# Nanobody side chains against a FlgD Ig-like domain

A site built from β-strands and their adjoining loops poses a mixed chemical problem: a binder must cover nonpolar side chains while accommodating the charges, hydroxyls and backbone groups among them. The target here is a FlgD Ig-like domain-containing protein from unclassified Elusimicrobiota, and the binder is a nanobody. Every structure is a model, and every verdict on binding rests on a computed assessment of the interface rather than a measurement.

Target sequence: MNYIASTLALSALLAAPASAAFKLTEVSPRVFSPREGNTAISRAWFRFSNPEGAEVTIRIFDINGRLVRRNLEYSGADMFWNGRDQGGALVKGGVYIYQIESGDKVLTGTVVVAI

Starting nanobody: EVQLVESGGGLVQAGGSLRLSCAASGSIAGALVVGWYRQAPGKQRVVVASIERDGGTFYSNSVKGRFTISRDNAKNTVYLQMNSLKPEDTAVYYCWLLENIGSLYWGQGTQVTVSS

In silico complex, binder last:
């Protein structure tokens, strides 16, 4: 009589890392020239993976911490900043701070406006 | 509050090199960005170079390829290596540190003069 060894298959039911959650993949160009006609260089583009469609808010601040733009707009799956403040006026050249919020995630970094 | 002290400025001939240092009184490792601005006489203060917390760097077009920003987090010091200097690089160079939104600190500045 053969014994049957019961092998408990430890299924890998542990969830994969939350790689399907929001992830910023690129901010480019980091230096952009708002007066150029080509939107590839006249805007800062924010590219991310967002397979669950979570809300994404991107704010722009100047180096003194003053709010410049409350929320950026989509173009397709990406968001962008065209170097204009909330009222549509072109900002001064220099370093600006972006803040990205999505769920519990808050990311910050910088972009540069070349005038 | 963070204090920033620049050093390494001076007079140099065109084509020469200088290395600026910025010593911070506190940790720079957690700051959003640290970097350098410069102000030529009668002109606005303009960005030169910066380095983000994650190591990402930026250079203005006028200095790209000639200047290199770096940092030593253990020494709380930011460096600007300036090579192939031109008279147009003559300015007061300011170190700056953005700890977080609303927490910006400036150094007192160091003069760089490039003679033709």
């Amino acid at each position: 009589m053969n014994y049957i060894a019961s092998t408990l298959a430890l299924s890998a039911l542990l969830a994969a890392p939350a790689s399907a959650a929001f992830k910023l993949t690129e901010v480019s160009p980091r230096v952009f020239s708002p007066r150029e006609g080509n939107t590839a260089i006249s805007r800062a583009w924010f590219r991310f993976s967002n397979p669950e469609g979570a809300e994404v808010t991107i704010r722009i601040f100047d180096i003194n911490g003053r709010l410049v733009r409350r929320n950026l707009e989509y173009s397709g799956a990406d968001m962008f900043w065209n170097g204009r403040d909330q009222g549509g006026a072109l900002v001064k050249g220099g370093v600006y701070i972006y803040q990205i919020e999505s769920g519990d995630k808050v990311l910050t970094g910088t972009v540069v406006v070349a005038i | 509050e963070v204090q920033l002290v620049e050093s390494g400025g001076g007079l140099v001939q065109a084509g020469g090199s200088l290395r600026l240092s910025c010593a911070a009184s506190g940790s720079i490792a957690g700051a959003l960005v640290v970097g350098w601005y410069r102000q030529a006489p009668g002109k606005q203060r303009v960005v030169v170079a910066s380095i983000e917390r994650d190591g990402g760097t930026f250079y203005s077009n006028s200095v790209k390829g000639r200047f290199t920003i770096s940092r030593d987090n253990a020494k709380n010091t930011v460096y600007l290596q300036m090579n192939s200097l031109k008279p147009e690089d003559t300015a007061v160079y300011y170190c700056w540190l953005l700890e977080n939104i609303g927490s910006l600190y400036w150094g007192q500045g160091t003069q760089v003069t490039v003679s033709s």

Residues are numbered sequentially along each chain, without an antibody numbering scheme. In the starting model, the nanobody's CDR3 loop and framework cover a largely nonpolar patch that includes target Phe61, Ile63, Val95 and Ile97. CDR1 and CDR2 meet target Thr108, Thr110 and Val112, along with the loop carrying Arg30 and Val31. Each candidate is an edit of the running best, initially the starting nanobody, and is compared with it.

## 1. p.Gly56Arg

With p.Gly56Arg in CDR2, predicted binding is stronger. The glycine makes no steady contact with the target, whereas the arginine lies close to target Arg30. Like charges normally repel, so this contact does not explain the gain, although arginines can stack their flat guanidinium groups. The candidate becomes the running best.

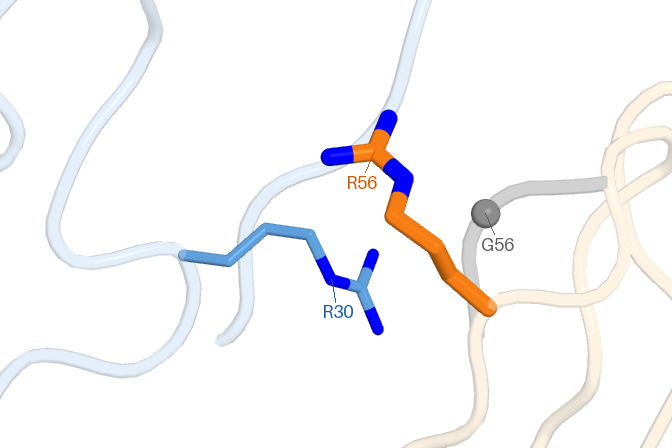
Binder p.Gly56Arg beside target Arg30, with the old side chain in gray, the new one in orange and target residues in blue. Each close-up shows one of several predicted models, with close polar atoms joined by dashes; the description keeps to bonds found in a majority of the models.

## 2. p.Ile101Gly

The CDR3 edit p.Ile101Gly sends computed binding sharply down. Binder Ile101 packs against target Phe61, Ile97 and Gln99, and with glycine the complex can no longer be modelled with confidence. Removing the side chain presumably leaves this largely nonpolar surface uncovered and loosens the loop. Ile101 stays.

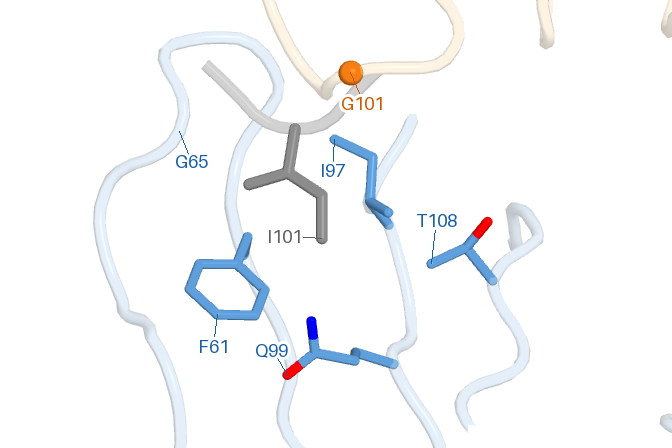
Binder p.Ile101Gly laid onto the earlier design's pose, with target Phe61, Ile97 and Gln99.

## 3. p.Val33Ala

In CDR1, p.Val33Ala makes predicted binding much stronger. The valine rests against target Thr110, which the alanine only grazes. New contacts appear elsewhere: binder Arg53 donates a hydrogen bond to the backbone of target Thr108, and binder Trp96 reaches target Ile63. A plausible reading is that the branched valine holds the surfaces apart, and a lone methyl group lets them settle together. Ala33 joins Arg56 in the running best.

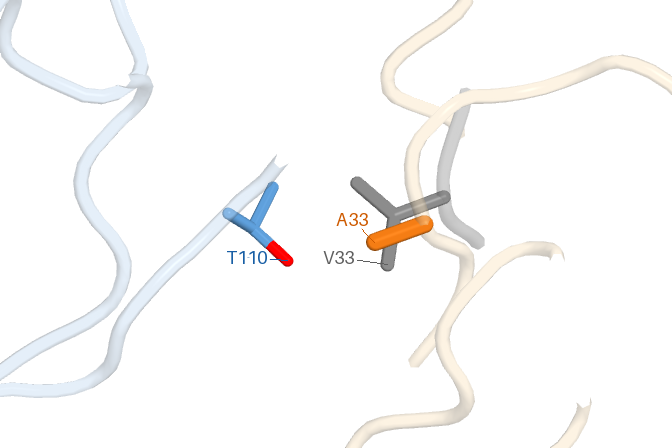
Binder p.Val33Ala beside target Thr110.

## 4. p.Ile101Pro

Predicted binding is far weaker after p.Ile101Pro. The isoleucine's contacts with target Phe61, Ile97 and Gln99 give way to an uncertain placement of the nanobody. Proline is nonpolar, but its ring curls back onto the backbone, so it probably lacks the reach and may also distort CDR3. The edit is dropped.

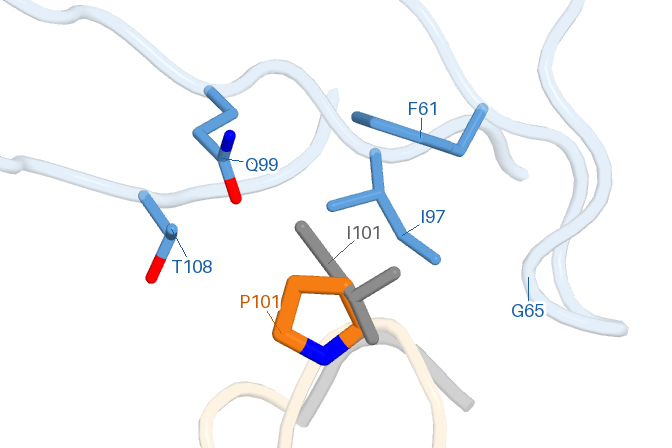
Binder p.Ile101Pro with target Phe61, Ile97 and Gln99.

## 5. p.Arg53Gln

The CDR2 edit p.Arg53Gln leaves computed binding essentially unchanged. The arginine's hydrogen bond to the backbone of target Thr108 disappears, and glutamine finds no lasting contact in its place. That bond therefore seems dispensable, and is unlikely to be the main source of the gain from Ala33. The running best keeps Arg53.

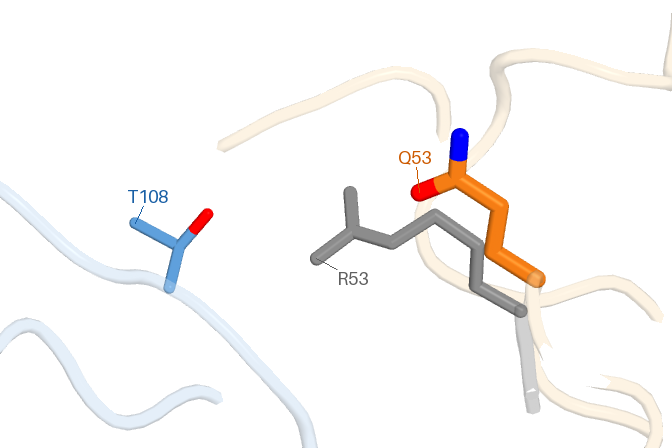
Binder p.Arg53Gln beside target Thr108.

## 6. p.Glu52Thr

With p.Glu52Thr, also in CDR2, computed binding falls steeply. Binder Glu52 lies against target Arg30, forms a salt bridge with it and hydrogen-bonds to target Thr110. The threonine variant has no reliable binding geometry. Its hydroxyl can form hydrogen bonds, but the short, neutral side chain probably cannot link these partners. Glu52 is retained.

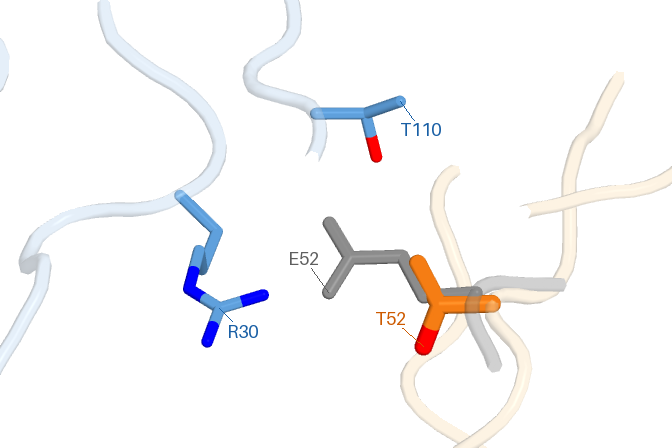
Binder p.Glu52Thr laid onto the earlier design's pose, with target Arg30 and Thr110.

## 7. p.Glu52Trp

Introducing p.Glu52Trp makes predicted binding much weaker. No dependable model emerges to show what replaces the glutamate's bonds to target Arg30 and Thr110. An indole ring can stack against arginine, but here it likely adds awkward bulk while removing the negative charge. The running best is unchanged.

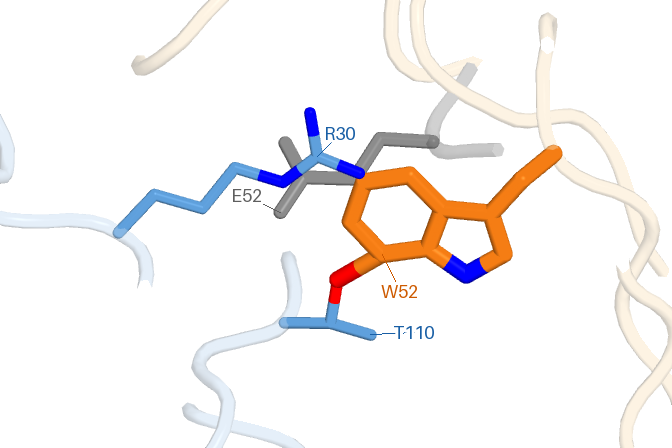
Binder p.Glu52Trp with target Arg30 and Thr110.

## 8. p.Glu52Gln

After p.Glu52Gln, computed binding goes down by a large margin, and the nanobody's position is uncertain. Glutamine nearly matches glutamate in shape and could in principle still hydrogen-bond to target Thr110, but it cannot form a salt bridge with target Arg30. This close comparison points to charge as the property that matters, and Glu52 stays.

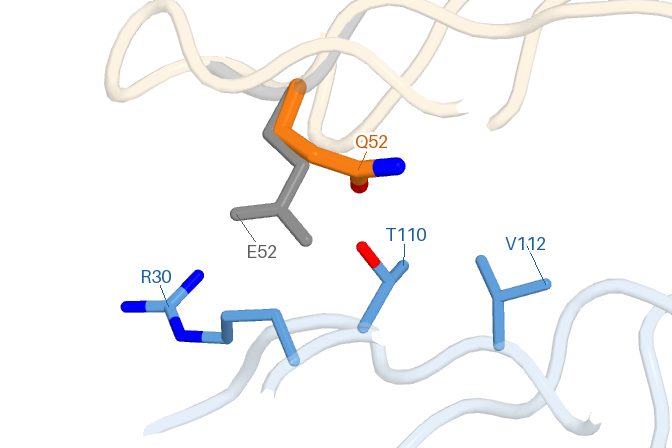
Binder p.Glu52Gln laid onto the earlier design's pose, with target Arg30, Thr110 and Val112.

## 9. p.Ile101Met

The edit p.Ile101Met greatly weakens predicted binding. Methionine is hydrophobic and similar in volume to isoleucine, yet it yields no convincing arrangement against target Phe61, Ile97 and Gln99. Hydrophobicity alone thus appears insufficient, and the compact, β-branched shape of isoleucine may fit where a flexible, straight chain does not. The candidate is set aside.

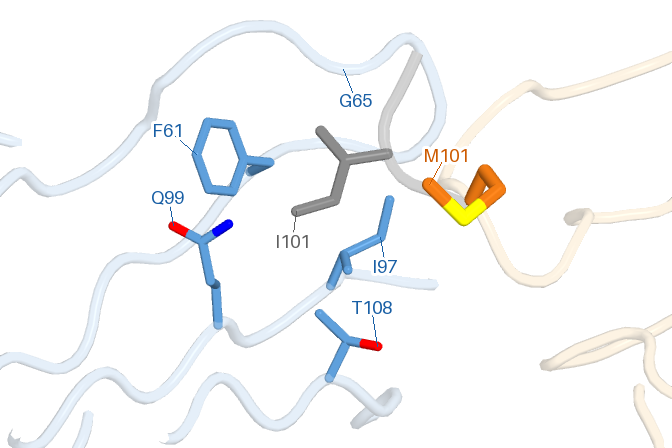
Binder p.Ile101Met laid onto the earlier design's pose, with target Phe61, Ile97 and Gln99.

## 10. p.Ile101His

For p.Ile101His, computed binding is far lower. The isoleucine's packing on target Phe61, Ile97 and Gln99 has no trustworthy counterpart in the variant. A flat, polar imidazole probably suits this surface in neither shape nor chemistry. Together with glycine, proline and methionine, it suggests a narrow preference for isoleucine, which remains.

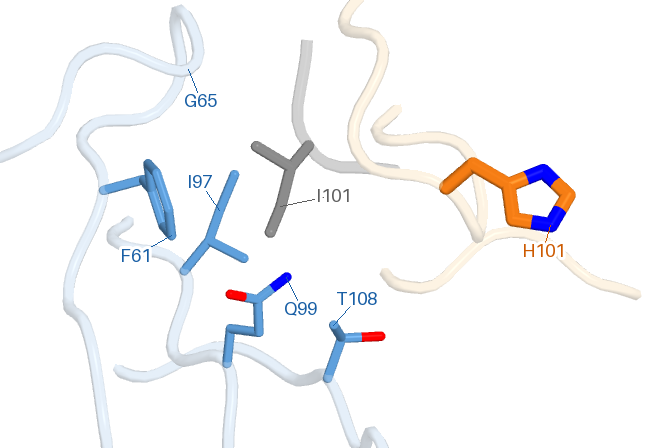
Binder p.Ile101His laid onto the earlier design's pose, with target Phe61, Ile97 and Gln99.

## 11. p.Glu52Leu

Predicted binding becomes much weaker with p.Glu52Leu, and the docking is unresolved. Leucine could offer nonpolar contact to the stem of target Arg30, but neither the salt bridge nor the hydrogen bond to target Thr110. Every replacement tried here removes the carboxylate, the likeliest common cause of the losses. The glutamate is kept.

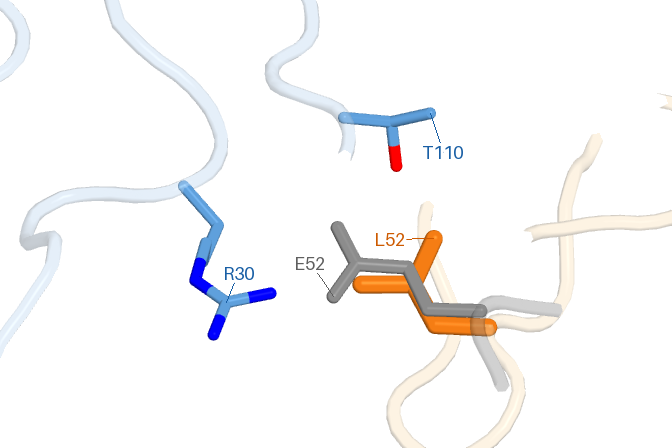
Binder p.Glu52Leu laid onto the earlier design's pose, with target Arg30 and Thr110.

## 12. p.Gly102Asn

In CDR3, p.Gly102Asn brings a large drop in computed binding. The glycine only brushes target Asn64 and Gly65, and the asparagine variant cannot be placed reliably. Such light contact does not explain the loss by itself. There may be no room for a side chain, or the loop may need glycine's backbone freedom. Gly102 stays.

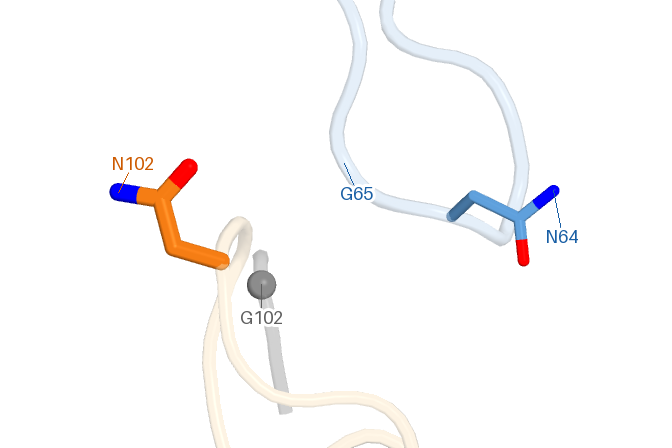
Binder p.Gly102Asn with target Asn64 and Gly65.

## 13. p.Leu104Tyr

With the CDR3 edit p.Leu104Tyr, predicted binding is far weaker. Binder Leu104 sits against target Ile63 and Asn64, whereas the tyrosine leaves the binding geometry in doubt. A long, rigid ring may fit this target loop less well than a compact aliphatic group. The edit is not carried forward.

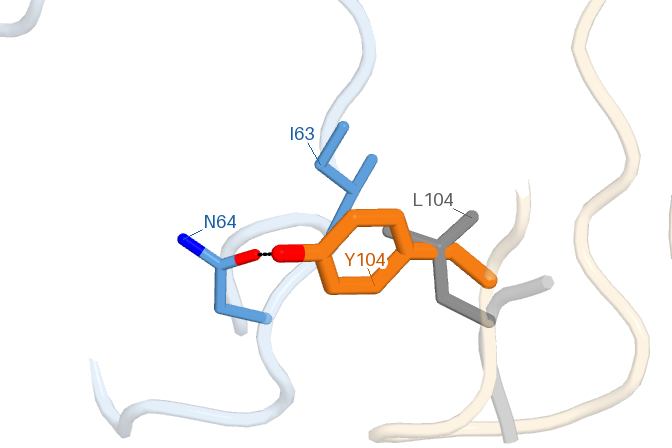
Binder p.Leu104Tyr with target Ile63 and Asn64.

## 14. p.Ala33Leu

The CDR1 edit p.Ala33Leu lowers computed binding drastically. The alanine makes only glancing contact with target Thr110, and leucine gives no well-defined complex. Since both valine and leucine fare much worse than alanine, space opposite Thr110 appears to be tight. The running best keeps Ala33.

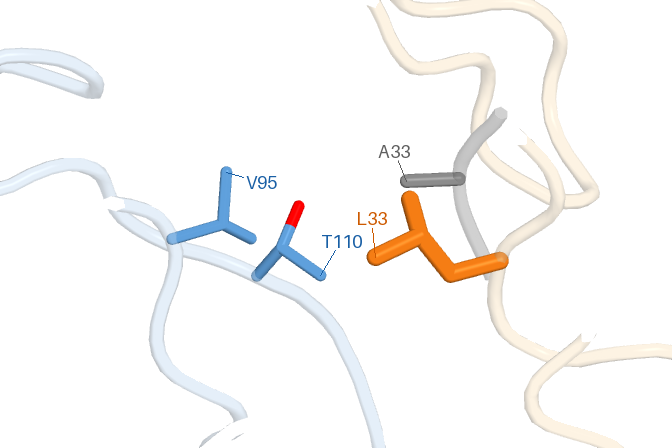
Binder p.Ala33Leu with target Val95 and Thr110.

## 15. p.Phe58Met

With p.Phe58Met in CDR2, computed binding goes up. The phenylalanine contacts target Val31 and Val112; methionine keeps these partners and also reaches Arg30 and Thr110. Binder Tyr37 and Val47 regain the packing on target Val95 seen in the starting model, while binder Arg53 loses its bond to the Thr108 backbone. The flexible thioether chain probably follows this uneven surface better than a rigid ring. Met58 enters the running best alongside Ala33 and Arg56.

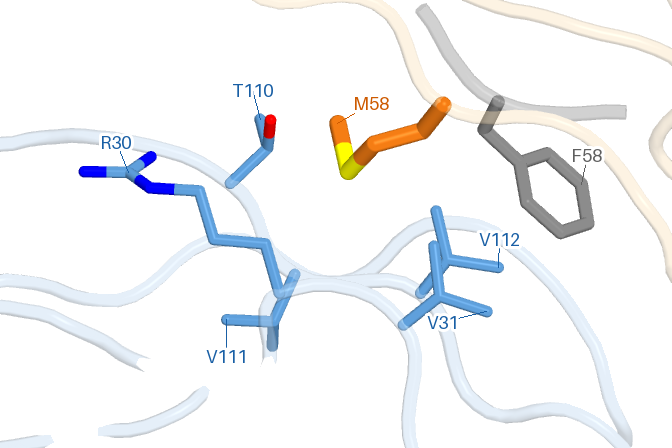
Binder p.Phe58Met with target Arg30, Val31, Thr110 and Val112.

## 16. p.Leu104Phe

After p.Leu104Phe, predicted binding is much weaker. Phenylalanine packs against target Ile63 as leucine does, but the framework contacts change. Binder Tyr37 loses both its packing on target Val95 and its hydrogen bond to that residue's backbone, and binder Val47 trades Val95 for target Val112. The ring seems to displace the nanobody, which also suggests that tyrosine's difficulty goes beyond its hydroxyl. Leu104 is retained.

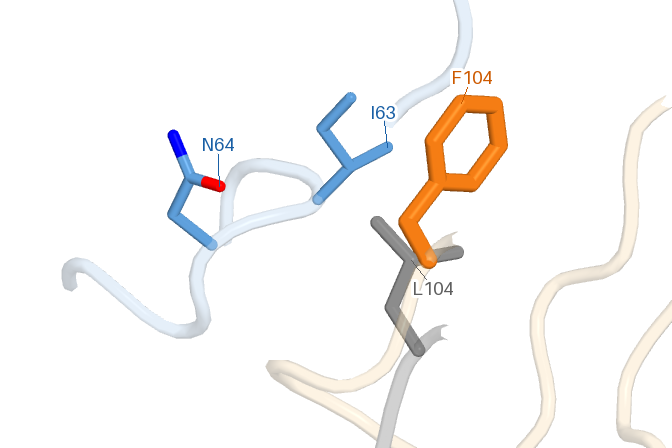
Binder p.Leu104Phe with target Ile63 and Asn64.

## 17. p.Leu104Trp

Computed binding goes down steeply with p.Leu104Trp. In place of leucine's contact with target Ile63, there is no credible model of the complex. The result agrees with tyrosine and phenylalanine in suggesting that aromatic bulk does not fit here. The leucine stays.

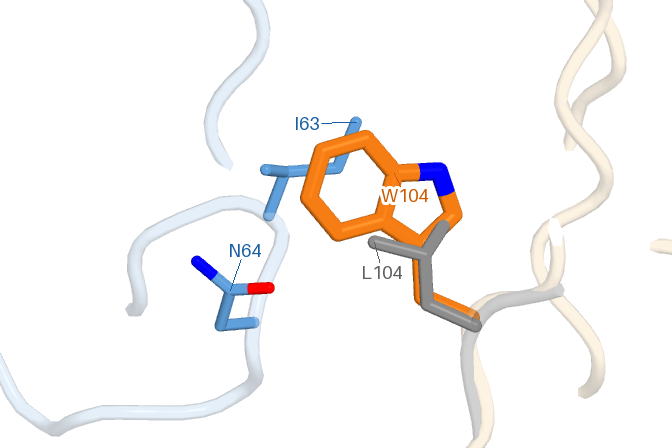
Binder p.Leu104Trp laid onto the earlier design's pose, with target Ile63 and Asn64.

## 18. p.Ser50Lys

The CDR2 edit p.Ser50Lys makes predicted binding far weaker. The serine has no persistent target contact, and the lysine variant has no dependable docking, so the contacts offer no explanation. A long, charged side chain may crowd the interface or be costly to bury. Ser50 is kept.

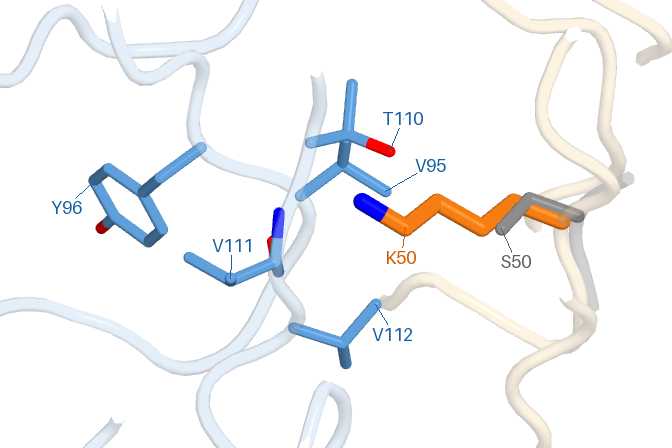
Binder p.Ser50Lys laid onto the earlier design's pose, with target Val95, Tyr96, Thr110, Val111 and Val112.

## The resulting design

The overall best design is p.Val33Ala+p.Gly56Arg+p.Phe58Met. Its predicted binding is much stronger than that of the starting nanobody, and its interface is modelled with confidence.

Final sequence: EVQLVESGGGLVQAGGSLRLSCAASGSIAGALAVGWYRQAPGKQRVVVASIERDGRTMYSNSVKGRFTISRDNAKNTVYLQMNSLKPEDTAVYYCWLLENIGSLYWGQGTQVTVSS

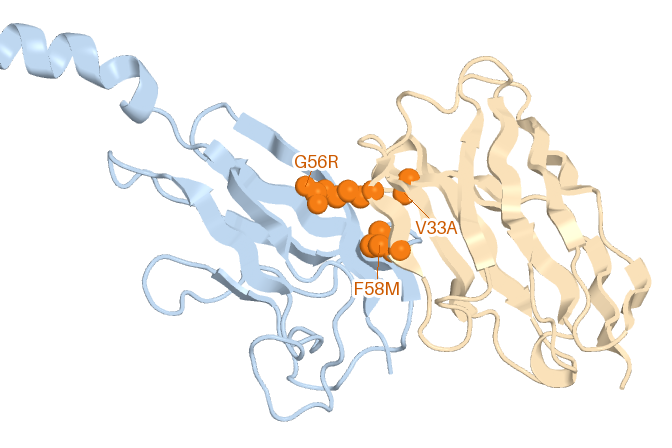
The whole final complex, with the target in pale blue, the binder in pale orange and side chains that differ from the start as orange spheres.

## What the target asks of a binder

Around target Arg30 and Thr110, the predictions favor a negative charge at binder position 52, where glutamate engages both residues and every neutral replacement tried fares far worse. They prefer flexible methionine to phenylalanine at 58, and small alanine to valine or leucine at 33. Arginine is favored over glycine at 56 and packs against target Arg30 in the final model, though the reason for its benefit remains uncertain. Position 53 accepts either arginine or glutamine.

On the nonpolar patch, the predictions favor aliphatic side chains of particular shapes: isoleucine at binder position 101 against target Phe61, Ile97 and Gln99, and leucine at 104 against target Ile63. Binder Tyr37, Val47 and Trp96 cover target Val95, with Tyr37 also bonding to its backbone, while binder Leu98 meets target Ile97 and binder Leu32 meets target Thr108. These supporting positions are not edited, so their preferences are untested.

The predictions argue against neutralizing Glu52, reshaping Ile101 or placing an aromatic ring at 104. They also disfavor the larger side chains tried at binder Ala33, Ser50 and Gly102, where little direct contact with the target need not mean room to grow.